# Side-chain substitutions in a minibinder for a bacterial cupin protein

## The starting design

The starting design is a helical minibinder of 93 residues that lies against a bacterial mannose-6-phosphate isomerase-like protein of the cupin superfamily. Nothing here was measured: the structures and the effects of substitutions are all computed predictions.

Target sequence: MDFKDHGKEPYVLNIEDATKENSNFRTTIWTGENLQVTLMSVEPGDDIGLEKHEGDQFLRIEDGKGFVQMGDSEDNLTFEENAEDDYAIMIPAGKYHNVTNTGDEPLKIYSIYAPPEHEAGTVHKTKAEAEAAEAEEE

Starting binder sequence: SVPALIAEAQALAEAIKEFMRRYLSPDAPENDESDREAAEDFQKIKASYERVHAKAVKSPDKLVKVLNRQNKHKFRNMERLYNRRKARRAAAQ

Structure prediction before any mutation:
Amino acid sequence: MDFKDHGKEPYVLNIEDATKENSNFRTTIWTGENLQVTLMSVEPGDDIGLEKHEGDQFLRIEDGKGFVQMGDSEDNLTFEENAEDDYAIMIPAGKYHNVTNTGDEPLKIYSIYAPPEHEAGTVHKTKAEAEAAEAEEE
Amino acid sequence: SVPALIAEAQALAEAIKEFMRRYLSPDAPENDESDREAAEDFQKIKASYERVHAKAVKSPDKLVKVLNRQNKHKFRNMERLYNRRKARRAAAQ
């Protein structure tokens, strides 16, 4: 499947199939006025990255196992939950969070940012590319 | 040098990822040999983290700062999960 950001156009997909087929660390597939949808694939033993955003974020695991951490500071992530396929993860605005792939297969997630977080059309093939992009923004 | 420090930080992240995959995944072997190997590998990663972190906190480079912040979390998370493995192994024996 050849993914692209469908922008602000009407769009319907089987998001489970798209999420499972995606092999990029992050692929934006729809960027609207008020929310953005991305697909993520996280290698075994790796993670999404410790972050916080000014907006809310929704994640859904479509395949794999994750360890979810959230907290009010980078050094104090007191919320911990294990999650697996079909689990939803709601991340409040401003909350530090991370999801670690604790399985032995790629962790397949789709994410919704409200409001949009990444530039429309953003693709990060690897986590290293995402980290480099983060450095440029700071 | 900044390029060398970036490479060290990335190698550390890869070592942590491999440790997580090799020893801390659901299908990872849990036996006396893997316990010894994990303990040895953990000490090597800890020493590497301490050296890289000490250098990284002195660097003004933006990518070094991002990598150092992520590696701090990765290492602490690996350590927590490794301690849970050790406790589980001790309870099983």

The binder's third helix supplies most of the interface. Its Lys62, Leu63, Val66 and Leu67 rest on the target's C-terminal helix and tail, between Glu131 and Glu138. Further along, binder Arg69 and Gln70 hydrogen-bond to the backbone of target Leu50, while binder His73 and Asn77 hydrogen-bond to the target strand residues Asn98 and Thr100. Lysines and arginines along this helix pair with acidic target side chains.

The binder's first helix meets the target loop from Glu43 to Asp46, and the binder loop carrying Pro26 and Asp27 lies beside target Gly103 and Asp104.

Each variant is made from, and compared with, the baseline, meaning the best design so far.

## Arg80→Leu

Replacing Arg80 with leucine in the binder's third helix gives a better predicted binder than the starting design. The arginine forms a salt bridge with target Glu80, whereas the leucine packs against Phe67 on a target strand. An exposed salt bridge often contributes little because water competes for both charges, so covering an aromatic ring with a nonpolar side chain is plausibly the better use of this position. Leu80 is carried forward.

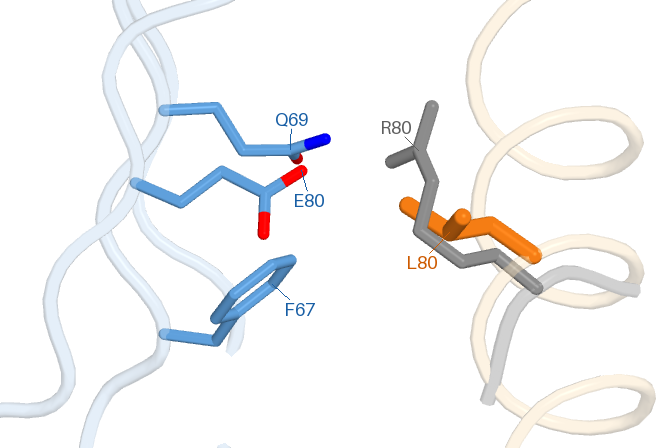
Arg80→Leu, with the old side chain in gray, the new one in orange, and target Phe67, Gln69 and Glu80 in blue. Here and below, any dashes link polar atoms that lie close in one sampled model; a bond that most other predictions lack is treated as absent in the text.

## Arg21→Lys

In the binder's first helix, Arg21→Lys scores about level with the baseline. Both side chains lie against target Pro44. Lysine preserves the positive charge and a long aliphatic stem, which probably lets it fill the same role. The baseline keeps Arg21.

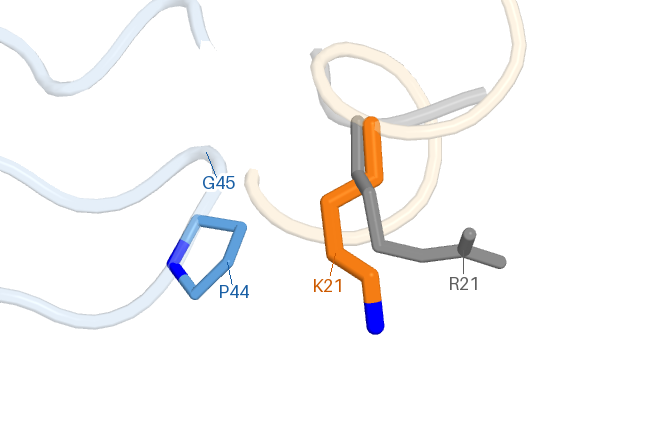
Arg21→Lys beside target Pro44 and Gly45.

## Asp27→Ser

With Asp27→Ser, in the loop after its first helix, the binder is predicted to bind more tightly. In the baseline, Asp27 makes a salt bridge with target Lys65 but also sits close to the negative charge of target Asp104. Serine gives up the salt bridge and hydrogen-bonds to Asp104 through both its backbone and its side chain. Elsewhere, binder Arg21 eases away from target Pro44.

The likely explanation is that turning a repulsive neighbor into a hydrogen-bonding partner outweighs these losses. Ser27 joins Leu80 in the baseline.

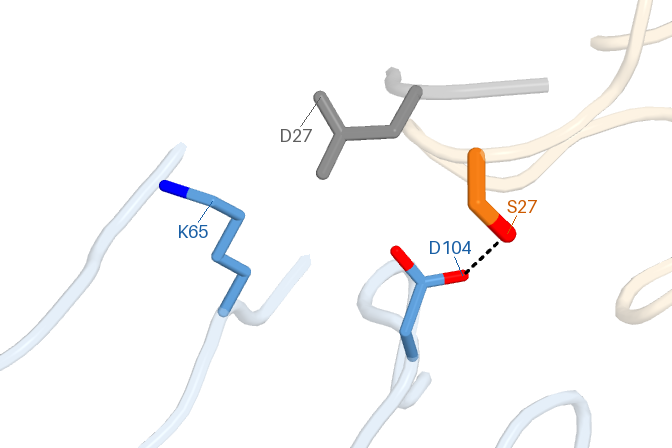
Asp27→Ser with target Lys65 and Asp104.

## Arg69→Tyr

Tyrosine in place of Arg69, in the binder's third helix, is expected neither to help nor to hurt. The arginine forms salt bridges with target Glu74 and Glu134 and a hydrogen bond to the backbone of target Leu50. The tyrosine instead packs against Leu50 and Glu74 and hydrogen-bonds to Glu74. The two sets of interactions appear to be of similar worth, and Arg69 stays.

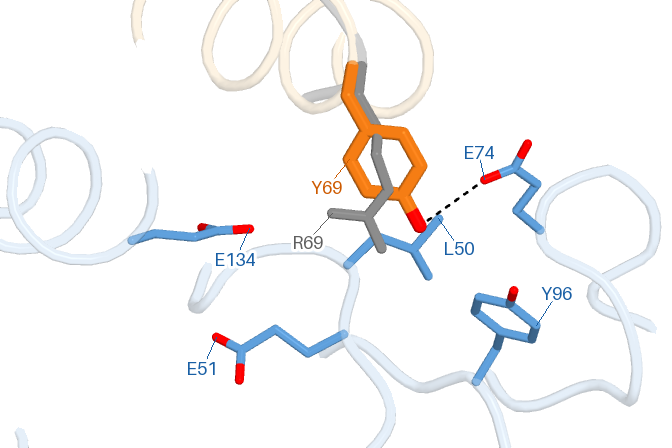
Arg69→Tyr among target Leu50, Glu51, Glu74, Tyr96 and Glu134.

## Gln70→His

At the next binder position, Gln70→His leaves predicted binding about the same. Glutamine touches target Gly49 and hydrogen-bonds to the backbone of target Leu50. Histidine turns to the target helix, bonding to Glu131 and Glu134, while binder Arg69 loses its packing against target Glu74. Exchanging loop contacts for helix contacts seems to be an even trade, so Gln70 is retained.

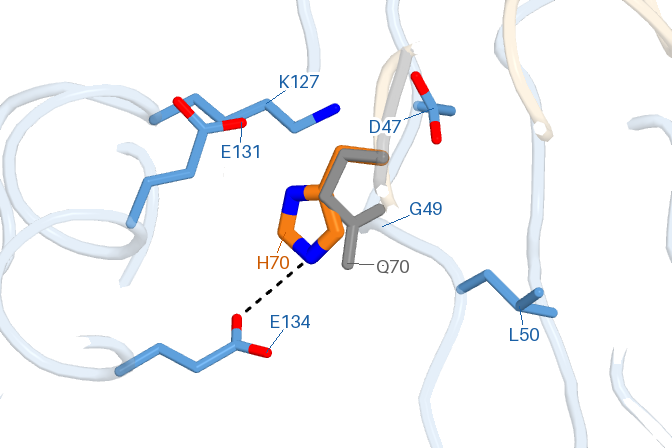
Gln70→His with target Asp47, Gly49, Leu50, Lys127, Glu131 and Glu134.

## Val66→Leu

The Val66→Leu variant, altered in the binder's third helix, scores neither above nor below the baseline. Leucine covers the same target helix residues as valine: Glu131, Glu134 and Ala135. Its extra carbon reaches no new partner, and binder Arg69 loses its salt bridge to Glu134. Valine remains.

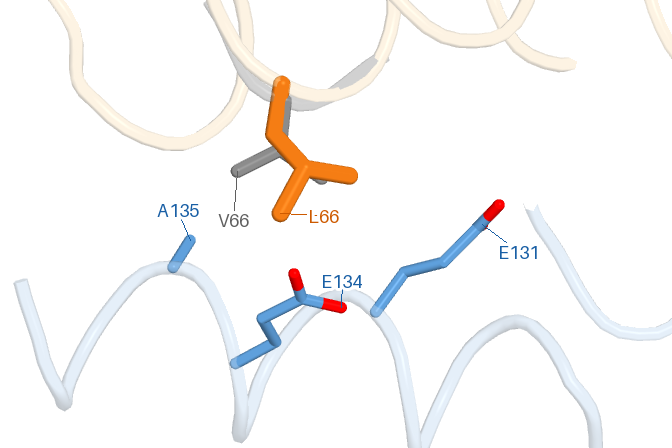
Val66→Leu against target Glu131, Glu134 and Ala135.

## Pro26→Asn

Changing the binder loop residue Pro26 to asparagine yields a comparable predicted binder. Proline rests against target Lys65, Gly103 and Asp104. Asparagine keeps the Lys65 contact and meets target Thr102, with a hydrogen bond between their backbones. Binder Arg21 returns to target Pro44, but binder Ser27 loses its backbone hydrogen bond to Asp104. One backbone bond may simply offset the other, and the substitution is not kept.

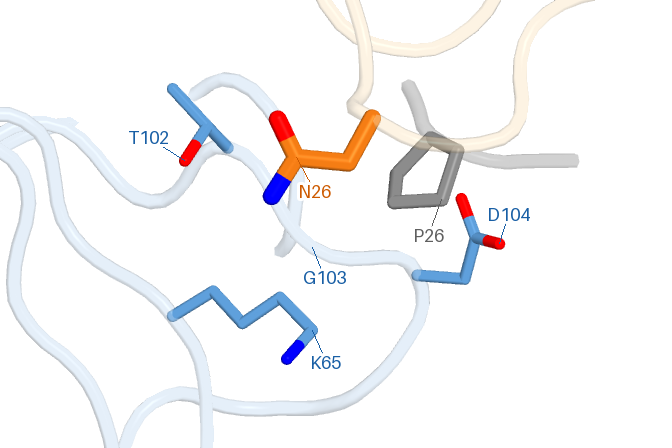
Pro26→Asn near target Lys65, Thr102, Gly103 and Asp104.

## Val66→His

Histidine in place of binder Val66 makes little difference to predicted binding. It still packs against target Glu131 and Ala135, and trades contact with target Glu134 for a hydrogen bond to target Glu138.

Several other binder residues adjust. Arg21 regains target Pro44, while Lys62 leaves target Ala135, Gln70 leaves target Gly49, and Arg69 loses its salt bridge to target Glu134. The gains and losses presumably cancel, and the baseline keeps valine.

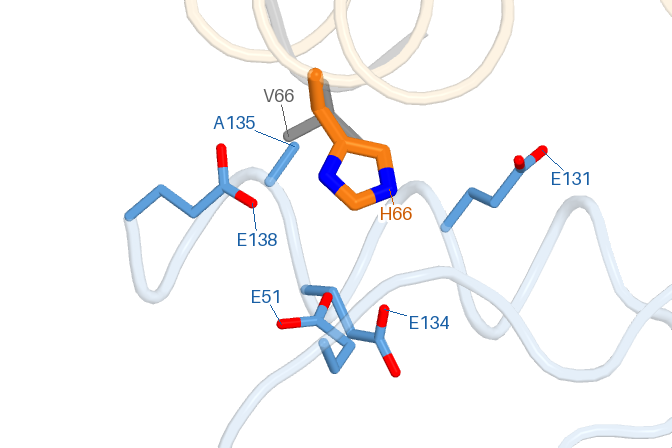
Val66→His with target Glu51, Glu131, Glu134, Ala135 and Glu138.

## Arg76→Asn

Arg76→Asn, in the binder's third helix, scores on a par with the baseline. The salt bridge to target Asp75 disappears, and the shorter asparagine finds no lasting partner. This suggests that the bridge adds little, perhaps because binder Lys72 also pairs with Asp75. Arg76 is retained.

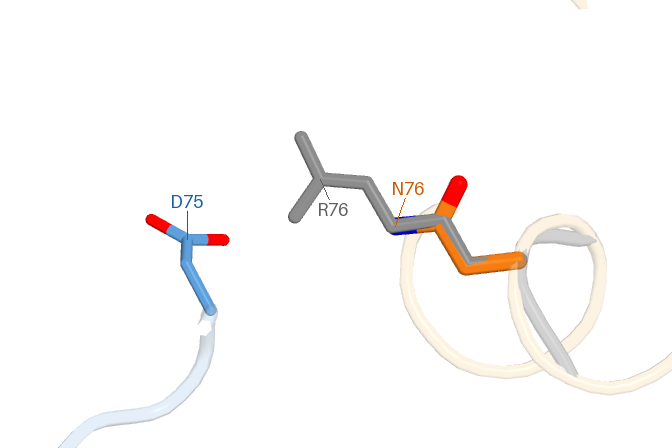
Arg76→Asn opposite target Asp75.

## Arg21→Val

A binder carrying Arg21→Val is predicted to bind about as tightly as the baseline. In the present baseline, the arginine only grazes target Pro44 and Gly45, whereas valine packs against Pro44. Together with the lysine result, this implies that the small contact carries little weight. The substitution is set aside.

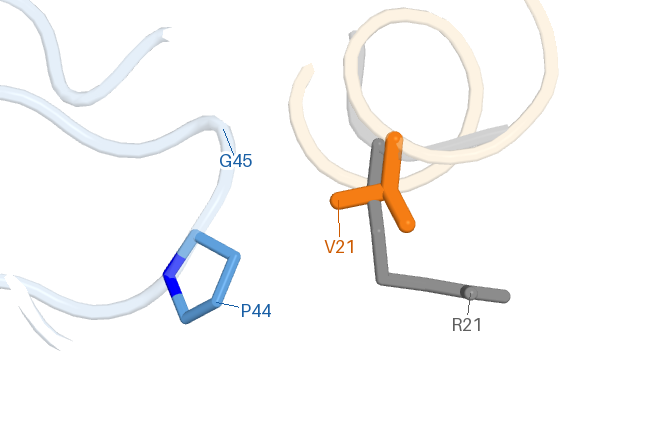
Arg21→Val next to target Pro44 and Gly45.

## Lys62→Gly

No clear gain or loss is expected from Lys62→Gly, near the start of the binder's third helix. Lysine lies against target Ala135 and Glu138, which glycine, having no side chain, scarcely reaches. This packing at the end of the target chain therefore looks dispensable, although the baseline keeps Lys62.

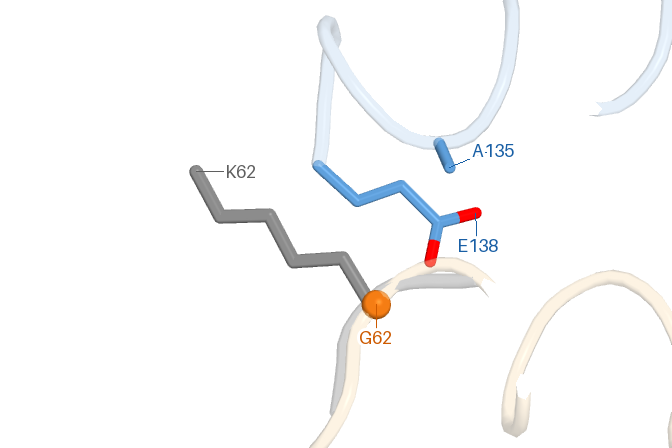
Lys62→Gly with target Ala135 and Glu138.

## Met20→Asn

In the binder's first helix, Met20→Asn produces neither a better nor a poorer predicted binder. Both residues pack against target Gly45, and asparagine adds a hydrogen bond to its backbone. Binder Arg21 also settles back onto target Pro44. The new bond may only repay the cost of taking an amide out of water. Met20 stays.

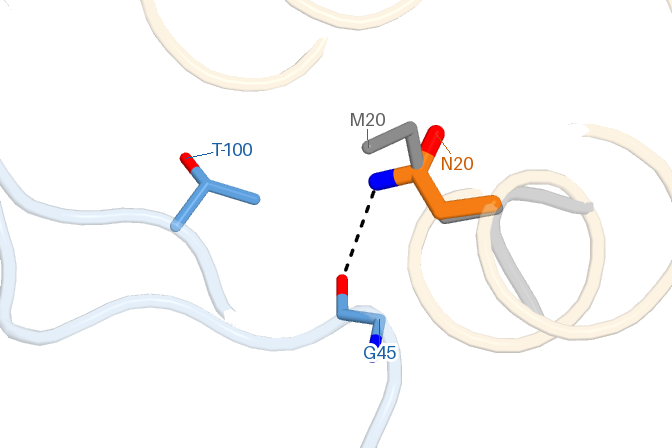
Met20→Asn with target Gly45 and Thr100.

## Arg76→Tyr

Substituting tyrosine for binder Arg76 leaves the prediction essentially unchanged. Like asparagine, tyrosine forfeits the salt bridge to target Asp75 and forms no consistent contact in its place. A small amide and a large ring are both tolerated, so this position probably contributes little. The baseline is unaltered.

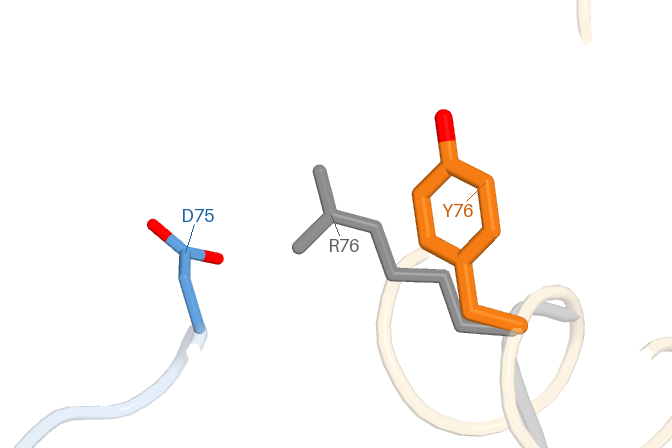
Arg76→Tyr opposite target Asp75.

## Val66→Lys

With lysine replacing Val66, the binder scores much as the baseline does. Lysine gives up valine's contact with target Glu131, still packs against target Glu134 and Ala135, and forms salt bridges with target Glu51 and Glu134. Binder Arg21 regains target Pro44, but binder Arg69 loses its own bridge to Glu134.

Leucine, histidine and lysine here all cost Arg69 that bridge, which may be why none of these larger residues improves on valine. Val66 is kept.

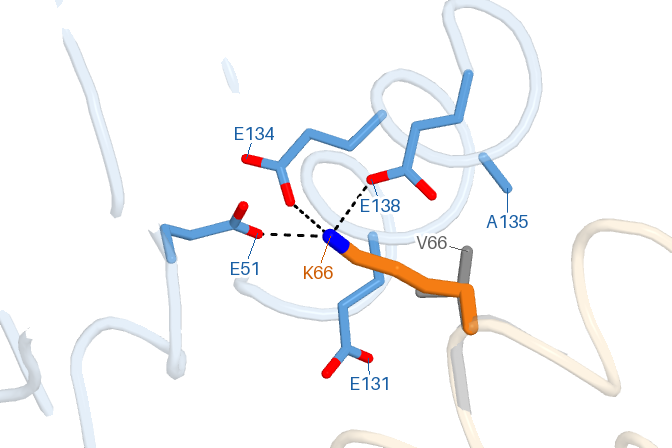
Val66→Lys among target Glu51, Glu131, Glu134, Ala135 and Glu138.

## Pro26→Glu

The binder loop substitution Pro26→Glu is expected to be roughly neutral. Glutamate leaves target Gly103 and Asp104 and rests against target Lys65 without forming a salt bridge. As with asparagine, its backbone bonds to that of target Thr102, binder Arg21 regains target Pro44, and binder Ser27 loses its backbone bond to Asp104. The shared pattern probably reflects the removal of proline, which frees a backbone NH. Pro26 remains in the baseline.

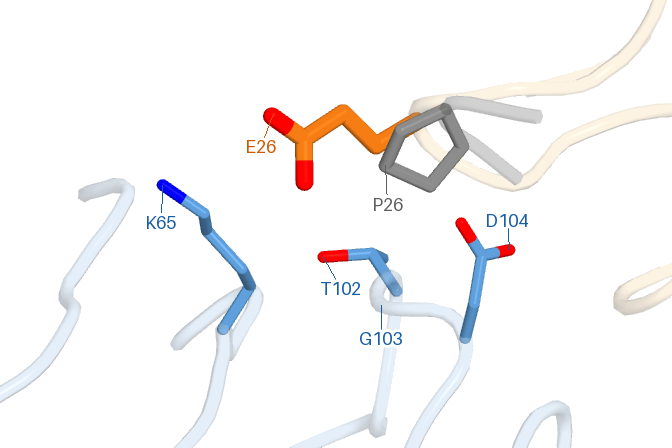
Pro26→Glu near target Lys65, Thr102, Gly103 and Asp104.

## Asn77→His

The Asn77→His variant, altered in the binder's third helix, is predicted to bind more weakly. Histidine keeps asparagine's hydrogen bond to target Thr100 and adds packing against target Phe67, while binder His73 gains a hydrogen bond to target Gln69. However, binder Leu80 and Leu81 both lose contact with Phe67, and binder Pro26 leaves target Lys65.

The bulkier ring seems to displace the leucines, and a polar imidazole is likely a poor substitute for their nonpolar cover. Asn77 is retained.

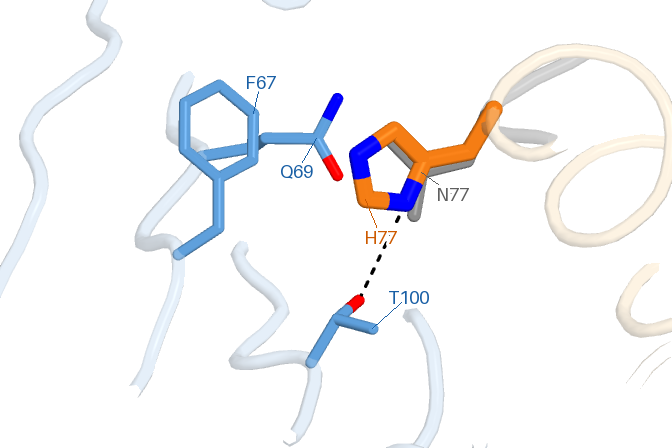
Asn77→His with target Phe67, Gln69 and Thr100.

## The resulting design

The best design in the series carries Asp27→Ser/Arg80→Leu. It scores far above the starting design, and its interface is predicted with confidence.

Final binder sequence: SVPALIAEAQALAEAIKEFMRRYLSPSAPENDESDREAAEDFQKIKASYERVHAKAVKSPDKLVKVLNRQNKHKFRNMELLYNRRKARRAAAQ

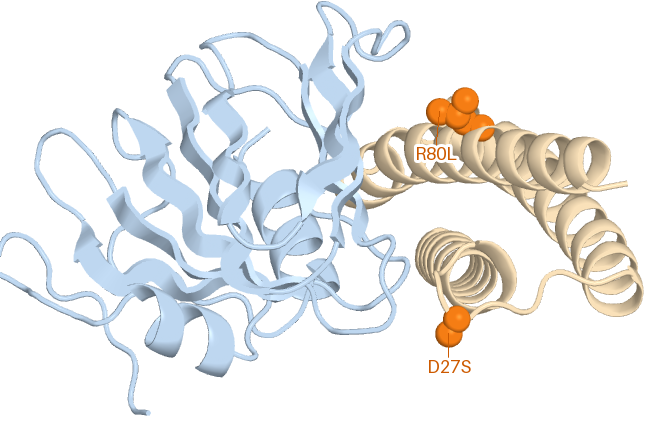
The whole complex, with the target in pale blue, the binder in pale orange, and binder Ser27 and Leu80 as orange spheres.

## What this target asks of a binder

The predictions favor nonpolar cover for target Phe67, supplied by binder Leu80 and Leu81, with a compact hydrogen-bonding residue such as asparagine at binder position 77. They also favor a small, neutral hydrogen-bond donor such as serine at binder position 27, facing target Asp104.

The rest of the modelled interface includes binder Lys17, Lys72, Lys74 and Arg84 paired with target carboxylates, binder Leu63 and Leu67 on the target helix, and binder His73 bonded to target Asn98. These positions are not varied, so their individual importance is unknown. Binder positions 20, 21, 26, 62, 66, 69, 70 and 76 accept the substitutions tried without clear benefit or cost.

Although the site is acidic, extra salt bridges do not reliably improve predicted binding. The features to avoid are a negative charge beside target Asp104, an arginine where a leucine can reach target Phe67, and added bulk at binder position 77 that pushes the leucines off that ring.